# Substitutions in a nanobody against a bacterial 8-oxo-dGTP diphosphatase

A tryptophan in a surface loop marks the site studied here on a bacterial 8-oxo-dGTP diphosphatase. All structures and binding outcomes were computed, and none was measured experimentally.

Target sequence: MSKKHIEVVAAVLKNEGEFLAVQRAPSKLDYVSEKWEFPGGKVEAGETLVAAITRELDEELRIAVTEPQFLLTIEHSYPDFDITMHCFVIEVITRELELTEHIDSRWLSKDQLWGVDWAAADIPAVEKLKSTF

Starting nanobody: QVQLVESGGGLVQAGGSLRLSCAASGFTVSTAIMGWYRQAPGKEREFVAAIMRRSGSTYYADSVKGRFTISRDNAKNTVYLQMNSLKPEDTAVYYCAVSLPRRSSSGDAWDYWGQGTQVTVSS

Predicted complex (target, then binder):
Amino acid sequence: MSKKHIEVVAAVLKNEGEFLAVQRAPSKLDYVSEKWEFPGGKVEAGETLVAAITRELDEELRIAVTEPQFLLTIEHSYPDFDITMHCFVIEVITRELELTEHIDSRWLSKDQLWGVDWAAADIPAVEKLKSTF
Amino acid sequence: QVQLVESGGGLVQAGGSLRLSCAASGFTVSTAIMGWYRQAPGKEREFVAAIMRRSGSTYYADSVKGRFTISRDNAKNTVYLQMNSLKPEDTAVYYCAVSLPRRSSSGDAWDYWGQGTQVTVSS
């Protein structure tokens, strides 16, 4: 009956004062199905956090990034697993991207952040953005 | 056609209470994200409160936490903002907004806005 624990990285991509949110595809887990999140994924064995976020952004969005800046680490408990999420802010100079796994994306100003339905684990990062920028 | 009509604004003394209503048509409020924003003269429009579809989870600007409550009545297809312990700083035009689930990646996160209702808090 032990819950699985996953370690993930997430990127808050920032361009001209707006933040990128991406929408998950439908899935069996109702609490994340079609929810909005910051792009990212699992840290693989032997991978640094910076290597993980760089790899995930290439895989999910087809972008190359530099200078990720640590924002916060989130601990969250979902019904089927626990998650440790290391969030980074990354300034990007273009909004060019390709969605390889997500069904939608949106650049949100600070006052628009609550106009999308965030996955629960991402909410502390959304709150941190409101107080930081 | 989607419409949002705010009502319930007015003049109230500091420390008083007021309840705003946002009557929605053209969609069901429980299937959408509903929000309240406000704009004081010469200032940018700012977020006040939101209520999530389905779950009904609520989120508030720090300046109104503990004083304002967003709620909805699905039978009346209406969203409310209960404003308690009002301050002169709460003086603004209050707008209701909706974010619908089938969105493109273009533009504003909020699809439709009401015309606004004035709230004036005197000291």

Numbering runs sequentially along each chain, without an antibody scheme. Initially, the nanobody's Phe47, Tyr59 and Trp110 packed against that tryptophan, the target's Trp114, while CDR3 made backbone hydrogen bonds to the target's strand residue Arg106. Each step altered the baseline, the best design up to that point.

## S106L, G107V and D108Y

This CDR3 combination was a loser for predicted binding. Binder residues Ser106 and Asp108 had made backbone hydrogen bonds to the target's Arg106, with Asp108 also bonding to its Gln112. The variant could not be placed reliably, perhaps because bulkier residues distorted the loop.

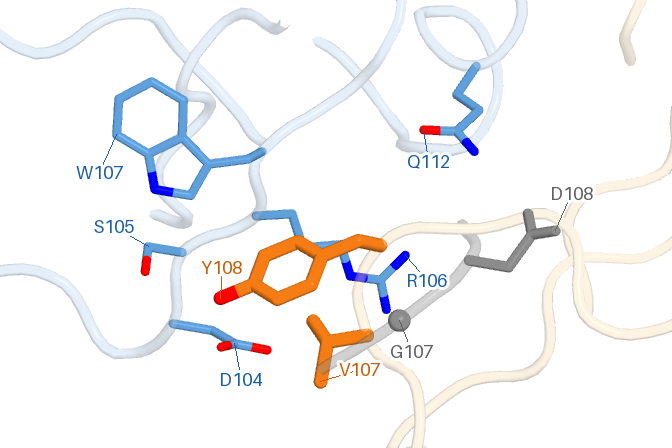
D108Y and G107V near the target's Arg106, Trp107 and Gln112, with old side chains gray, new ones orange and target residues blue. In every panel, a dashed line is a polar contact in that particular model; the text counts only contacts that most of the models share.

## A109P

With A109P applied in CDR3, predicted binding was greatly enhanced, and the variant became the baseline. Alanine had packed against the target's Gly115, whereas proline also reached its Leu108 and Gln112. The binder's Phe47 gained packing on the target's Asp111. The ring plausibly filled this space while stiffening the loop.

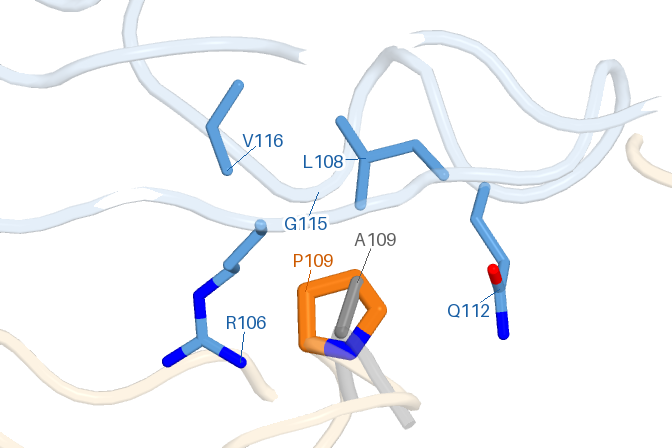
A109P beside the target's Leu108, Gln112 and Gly115.

## S99T, R102K and P109V

Computed binding went down sharply with these CDR3 substitutions. Threonine kept serine's hydrogen bond to the target's Gly115 backbone, valine kept proline's packing partners, and binder position 102 still lacked a steady contact. The contacts left the drop unexplained, although lost rigidity or crowding by branched side chains may have contributed.

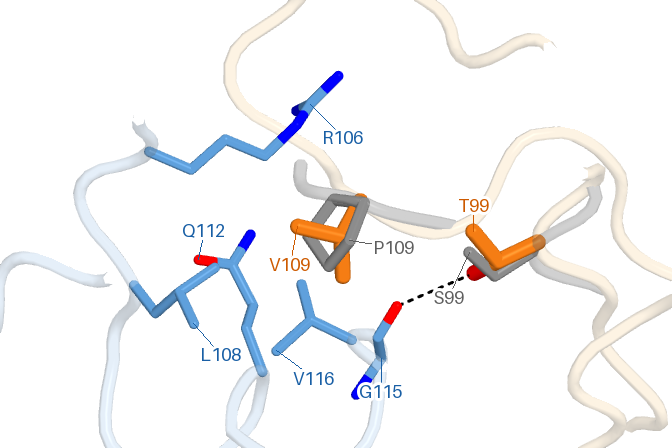
P109V and S99T with the target's Leu108, Gln112 and Gly115.

## S57G

S57G was neutral for predicted binding and was not retained at this step. Neither residue at this CDR2 position touched the target consistently.

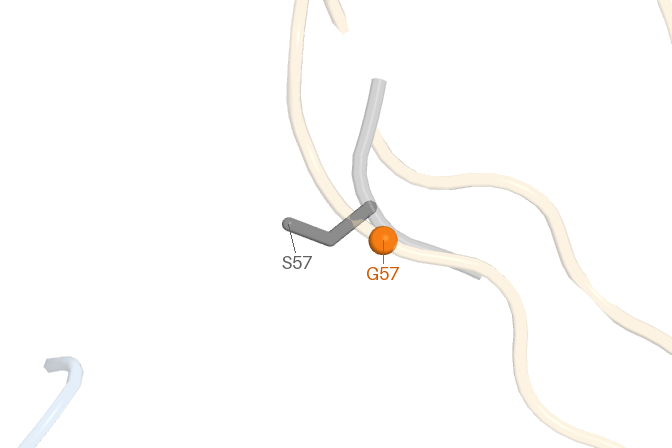
S57G, with no target residue close enough to be drawn.

## D108E

With D108E in CDR3, modelled binding was reduced. In the baseline, aspartate only brushed the target's Arg106 and Gln112. The longer glutamate hydrogen-bonded to Gln112, and the binder's Ile33 gained packing on the target's Gly115, so the contacts did not account for the decline.

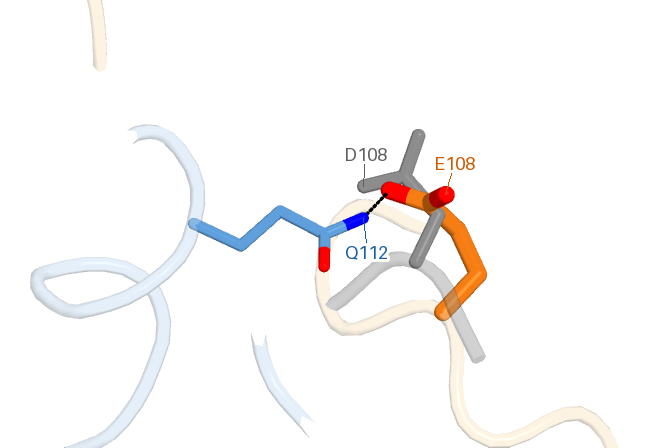
D108E beside the target's Gln112.

## R102H

Predicted binding stayed put after R102H, as did the baseline. Arginine had no steady partner and histidine merely grazed the target's Glu34, suggesting that this CDR3 position was peripheral.

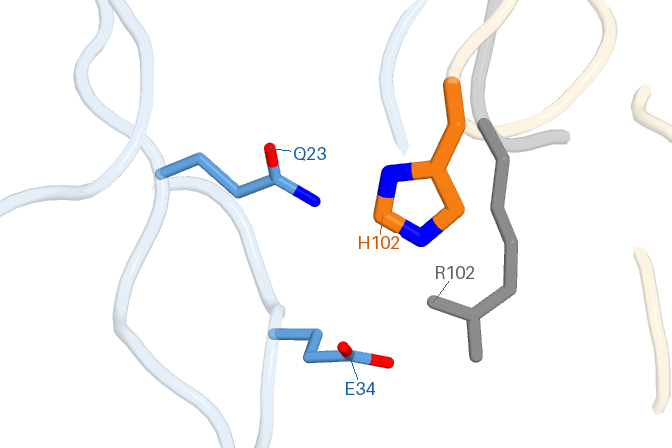
R102H near the target's Gln23 and Glu34.

## R53Y, S57G and G107S

This combination was a winner for predicted binding, and all three substitutions entered the baseline. Their own contacts hardly changed. Position 53 in CDR2 still brushed the target's Asp117, position 57 stayed clear, and position 107 in CDR3 grazed the target's Arg106, Trp107 and Leu108.

The gains lay elsewhere. The binder's Phe47 made a backbone hydrogen bond to the target's Asp111, its Met52 packed on the target's Asp117, and its Arg54 bonded to the target's Ser33 backbone. The loops may have settled more favorably, but no single substitution could be credited.

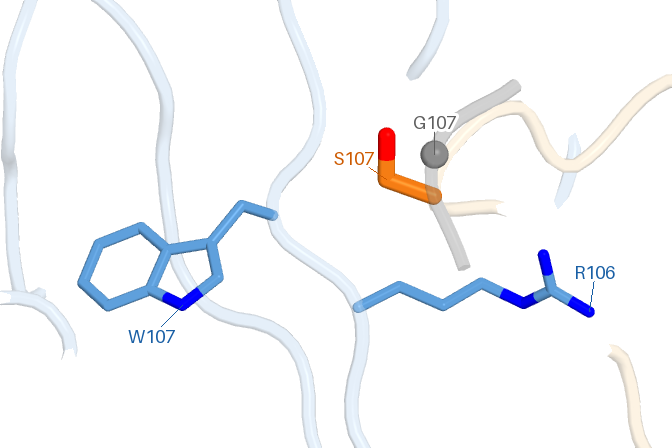
G107S beside the target's Arg106 and Trp107.

## W110T

With W110T in CDR3, expected binding was greatly reduced. Tryptophan had rested on the target's Gly115, and the variant had no dependable binding orientation. Glycine leaves the backbone exposed to a flat ring, a fit that the small threonine probably could not reproduce.

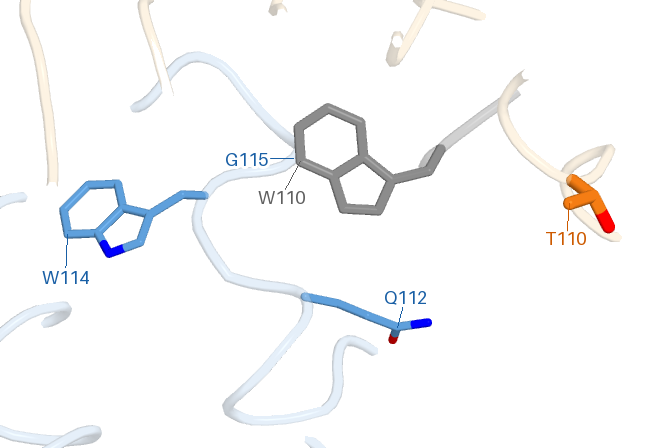
W110T, laid onto the earlier design's pose, near the target's Gln112, Trp114 and Gly115.

## S99L

Computed binding fell steeply with S99L in CDR3. Serine had hydrogen-bonded to the target's Gly115 backbone, and with leucine the complex became uncertain. Either the lost hydroxyl or the added bulk could have been responsible.

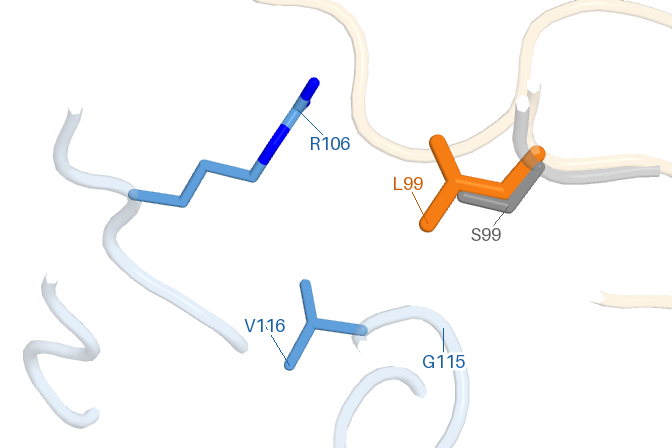
S99L, laid onto the earlier design's pose, near the target's Arg106, Gly115 and Val116.

## M52K, R54G and R102G

This set was a heavy loser for predicted binding. In CDR2, Met52 had packed on the target's Trp114 and Asp117, whereas lysine formed a salt bridge with Asp117 and bonded to the target's Trp118 backbone. Glycine at 54 gave up arginine's hydrogen bond to the target's Ser33, its salt bridge with Asp117 and its packing against the like-charged Lys35. Glycine at 102 lost only a glancing touch on the target's Arg106.

The binder's Tyr53 gained hydrogen bonds to the target's Lys35 and Asp117, but CDR3 lost its backbone bonds and proline packing at the target's Arg106. The new polar contacts apparently could not offset these losses.

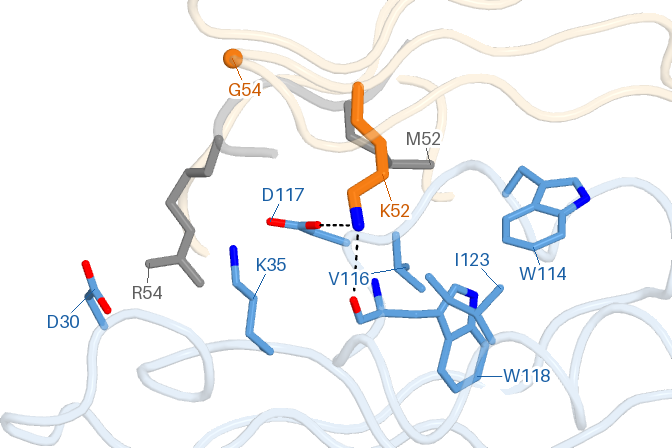
M52K and R54G among the target's Lys35, Trp114, Asp117 and Trp118.

## Y53K, S55F and R102N

With these substitutions applied, modelled binding was reduced. Lysine turned a marginal CDR2 contact with the target's Asp117 into packing and a salt bridge, while Phe55 and Asn102 lost their predecessors' faint contacts. The interactions gained earlier by the binder's Phe47, Met52 and Arg54 disappeared, suggesting that the extra charge pair did not repay the wider disturbance.

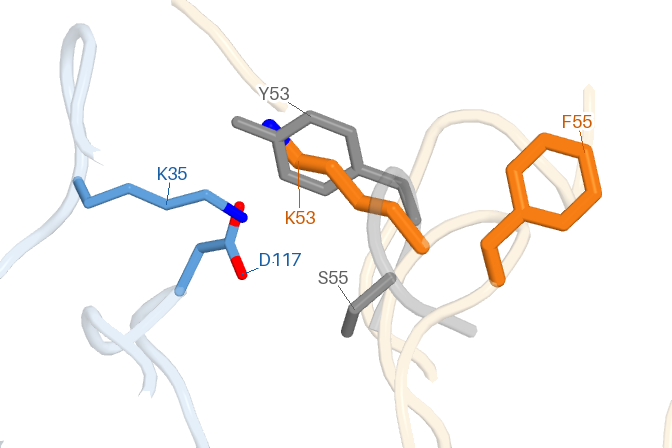
Y53K and S55F near the target's Lys35 and Asp117.

## Y59G, S99D and S106T

Predicted binding dropped sharply here, and no convincing complex emerged. Tyr59 in CDR2 had packed on the target's Trp114 and Ile123, while Ser99 and Ser106 in CDR3 had bonded to its Gly115 and Arg106, respectively. Removing an aromatic ring and placing a charge against the target's backbone were both plausible costs, but they could not be separated.

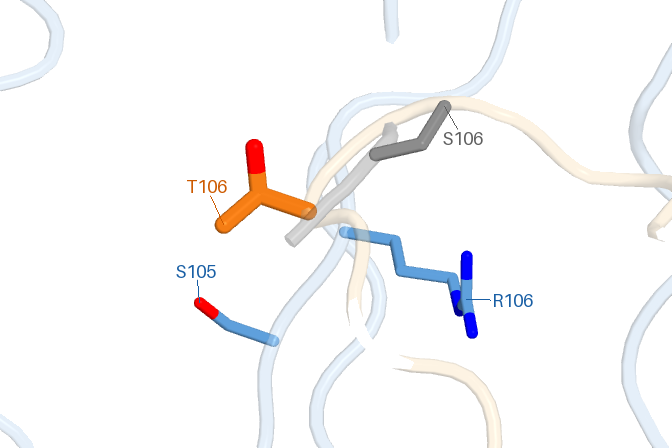
S106T, laid onto the earlier design's pose, beside the target's Ser105 and Arg106.

## R54H

R54H in CDR2 was a loser for computed binding. Arginine had reached the target's Ser33, Lys35 and Asp117, whereas the shorter, mostly uncharged histidine held no steady contact. The binder's Met52 also lost its packing on the target's Asp117, although its Tyr37 gained packing on Asp111. Arginine's length and charge probably both mattered.

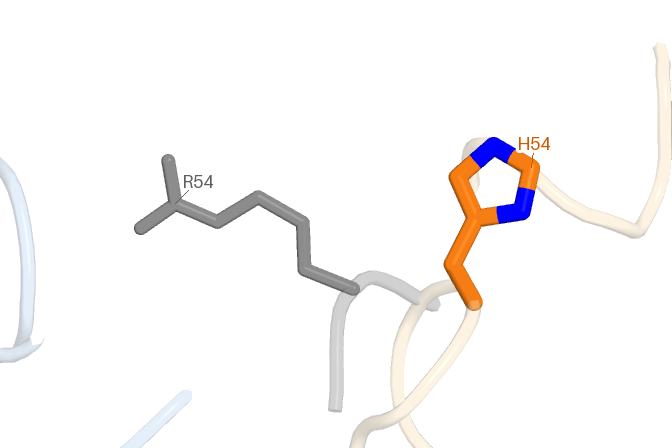
R54H, with the old binder laid onto the new pose and no target residue close enough to be drawn.

## R103Q

With R103Q in CDR3, predicted binding was maintained, and the baseline was kept. Arginine had only skimmed the target's Ile103 and Asp104, so glutamine's lack of contact seemingly cost little.

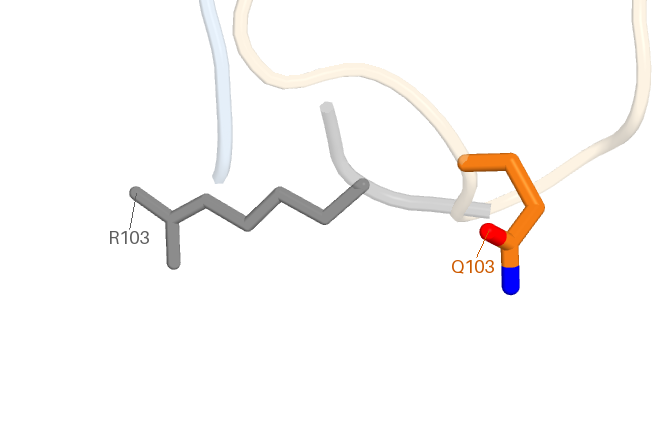
R103Q, with the old binder laid onto the new pose and no target residue near enough to show.

## S99A

Expected binding held level after S99A, which was not carried forward. Alanine replaced the hydrogen bond to the target's Gly115 with packing. The binder's Ile33 also gained packing there, and its Arg54 formed a salt bridge with the target's Asp30. Since variants carrying threonine, leucine or aspartate had fared badly, small size seemed more important than the hydroxyl, although only leucine had been tested alone.

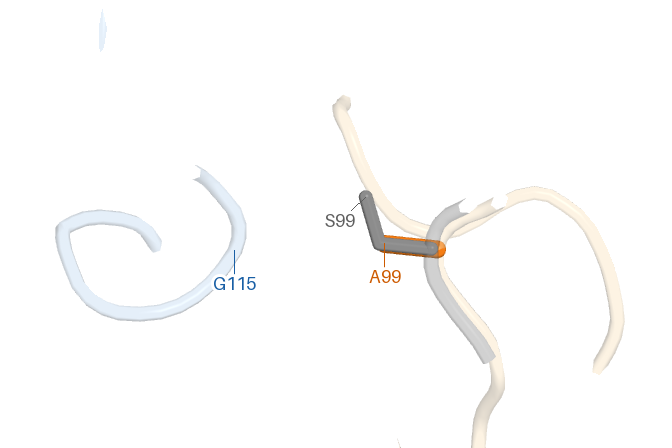
S99A beside the target's Gly115.

## M52L, Y53A and S104A

This combination was a large loser for predicted binding and yielded no trustworthy placement. In CDR2, Met52 had packed on the target's Trp114 and Asp117, with Tyr53 brushing the latter. Ser104 in CDR3 had grazed the target's Asp104 and Arg106. Branched leucine may have fitted less well than flexible methionine, but its effect was not isolated.

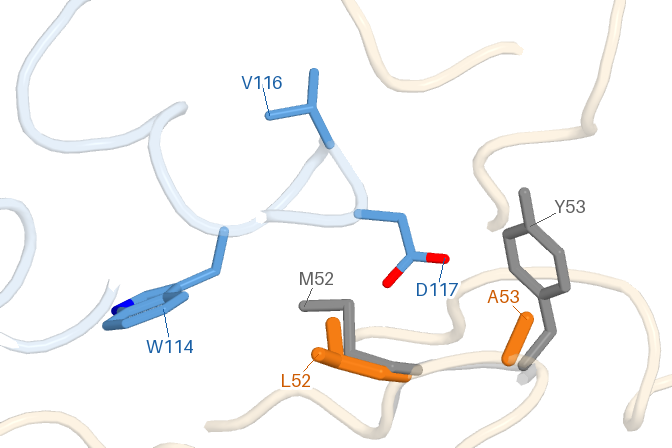
M52L and Y53A near the target's Trp114, Val116 and Asp117.

## The resulting design

The best design carried R53Y, S57G, G107S and A109P. Its predicted binding far exceeded that of the starting nanobody, and its interface was modelled with confidence.

Final sequence: QVQLVESGGGLVQAGGSLRLSCAASGFTVSTAIMGWYRQAPGKEREFVAAIMYRSGGTYYADSVKGRFTISRDNAKNTVYLQMNSLKPEDTAVYYCAVSLPRRSSSSDPWDYWGQGTQVTVSS

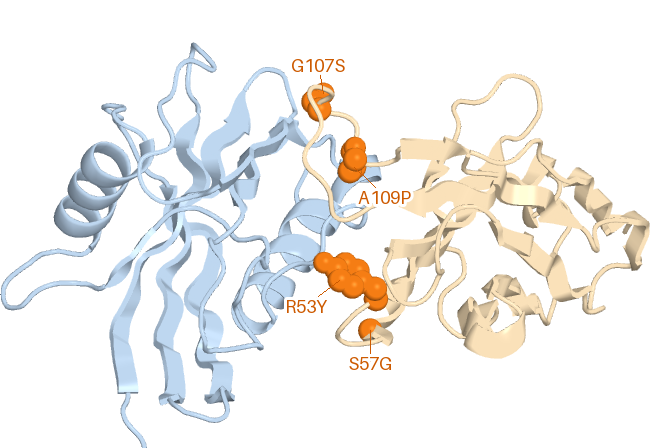
The whole final complex, with the target pale blue, the binder pale orange and side chains differing from the start as orange spheres.

## What the target wants from a binder

The predictions favored close cover of the target's loop from Trp114 to Asp117. The binder's Phe47, Met52 and Tyr59 supplied hydrophobic packing on Trp114, and its Ile33 lay against Val116 and Asp117. Around the target's Gly115, the preference was for a large aromatic at binder position 110, serine or alanine at 99, and proline at 109, which also reached the target's Leu108 and Gln112.

At the edges, the predictions favored arginine at binder position 54, reaching the target's Ser33 and Asp117, and intact backbone bonds from the binder's Ser106 and Asp108 to the target's Arg106. The framework's Tyr37 and Phe47 bonded to the target's Asp111, and its Tyr60 to the target's Lys130. Binder positions 57, 102 and 103 tolerated the single substitutions tried.

The predictions argued against bulk at binder position 99, shrinking Trp110, lengthening Asp108 and replacing Arg54 with a shorter residue. Variants that gained a salt bridge to the target's Asp117 while losing established contacts also fared worse.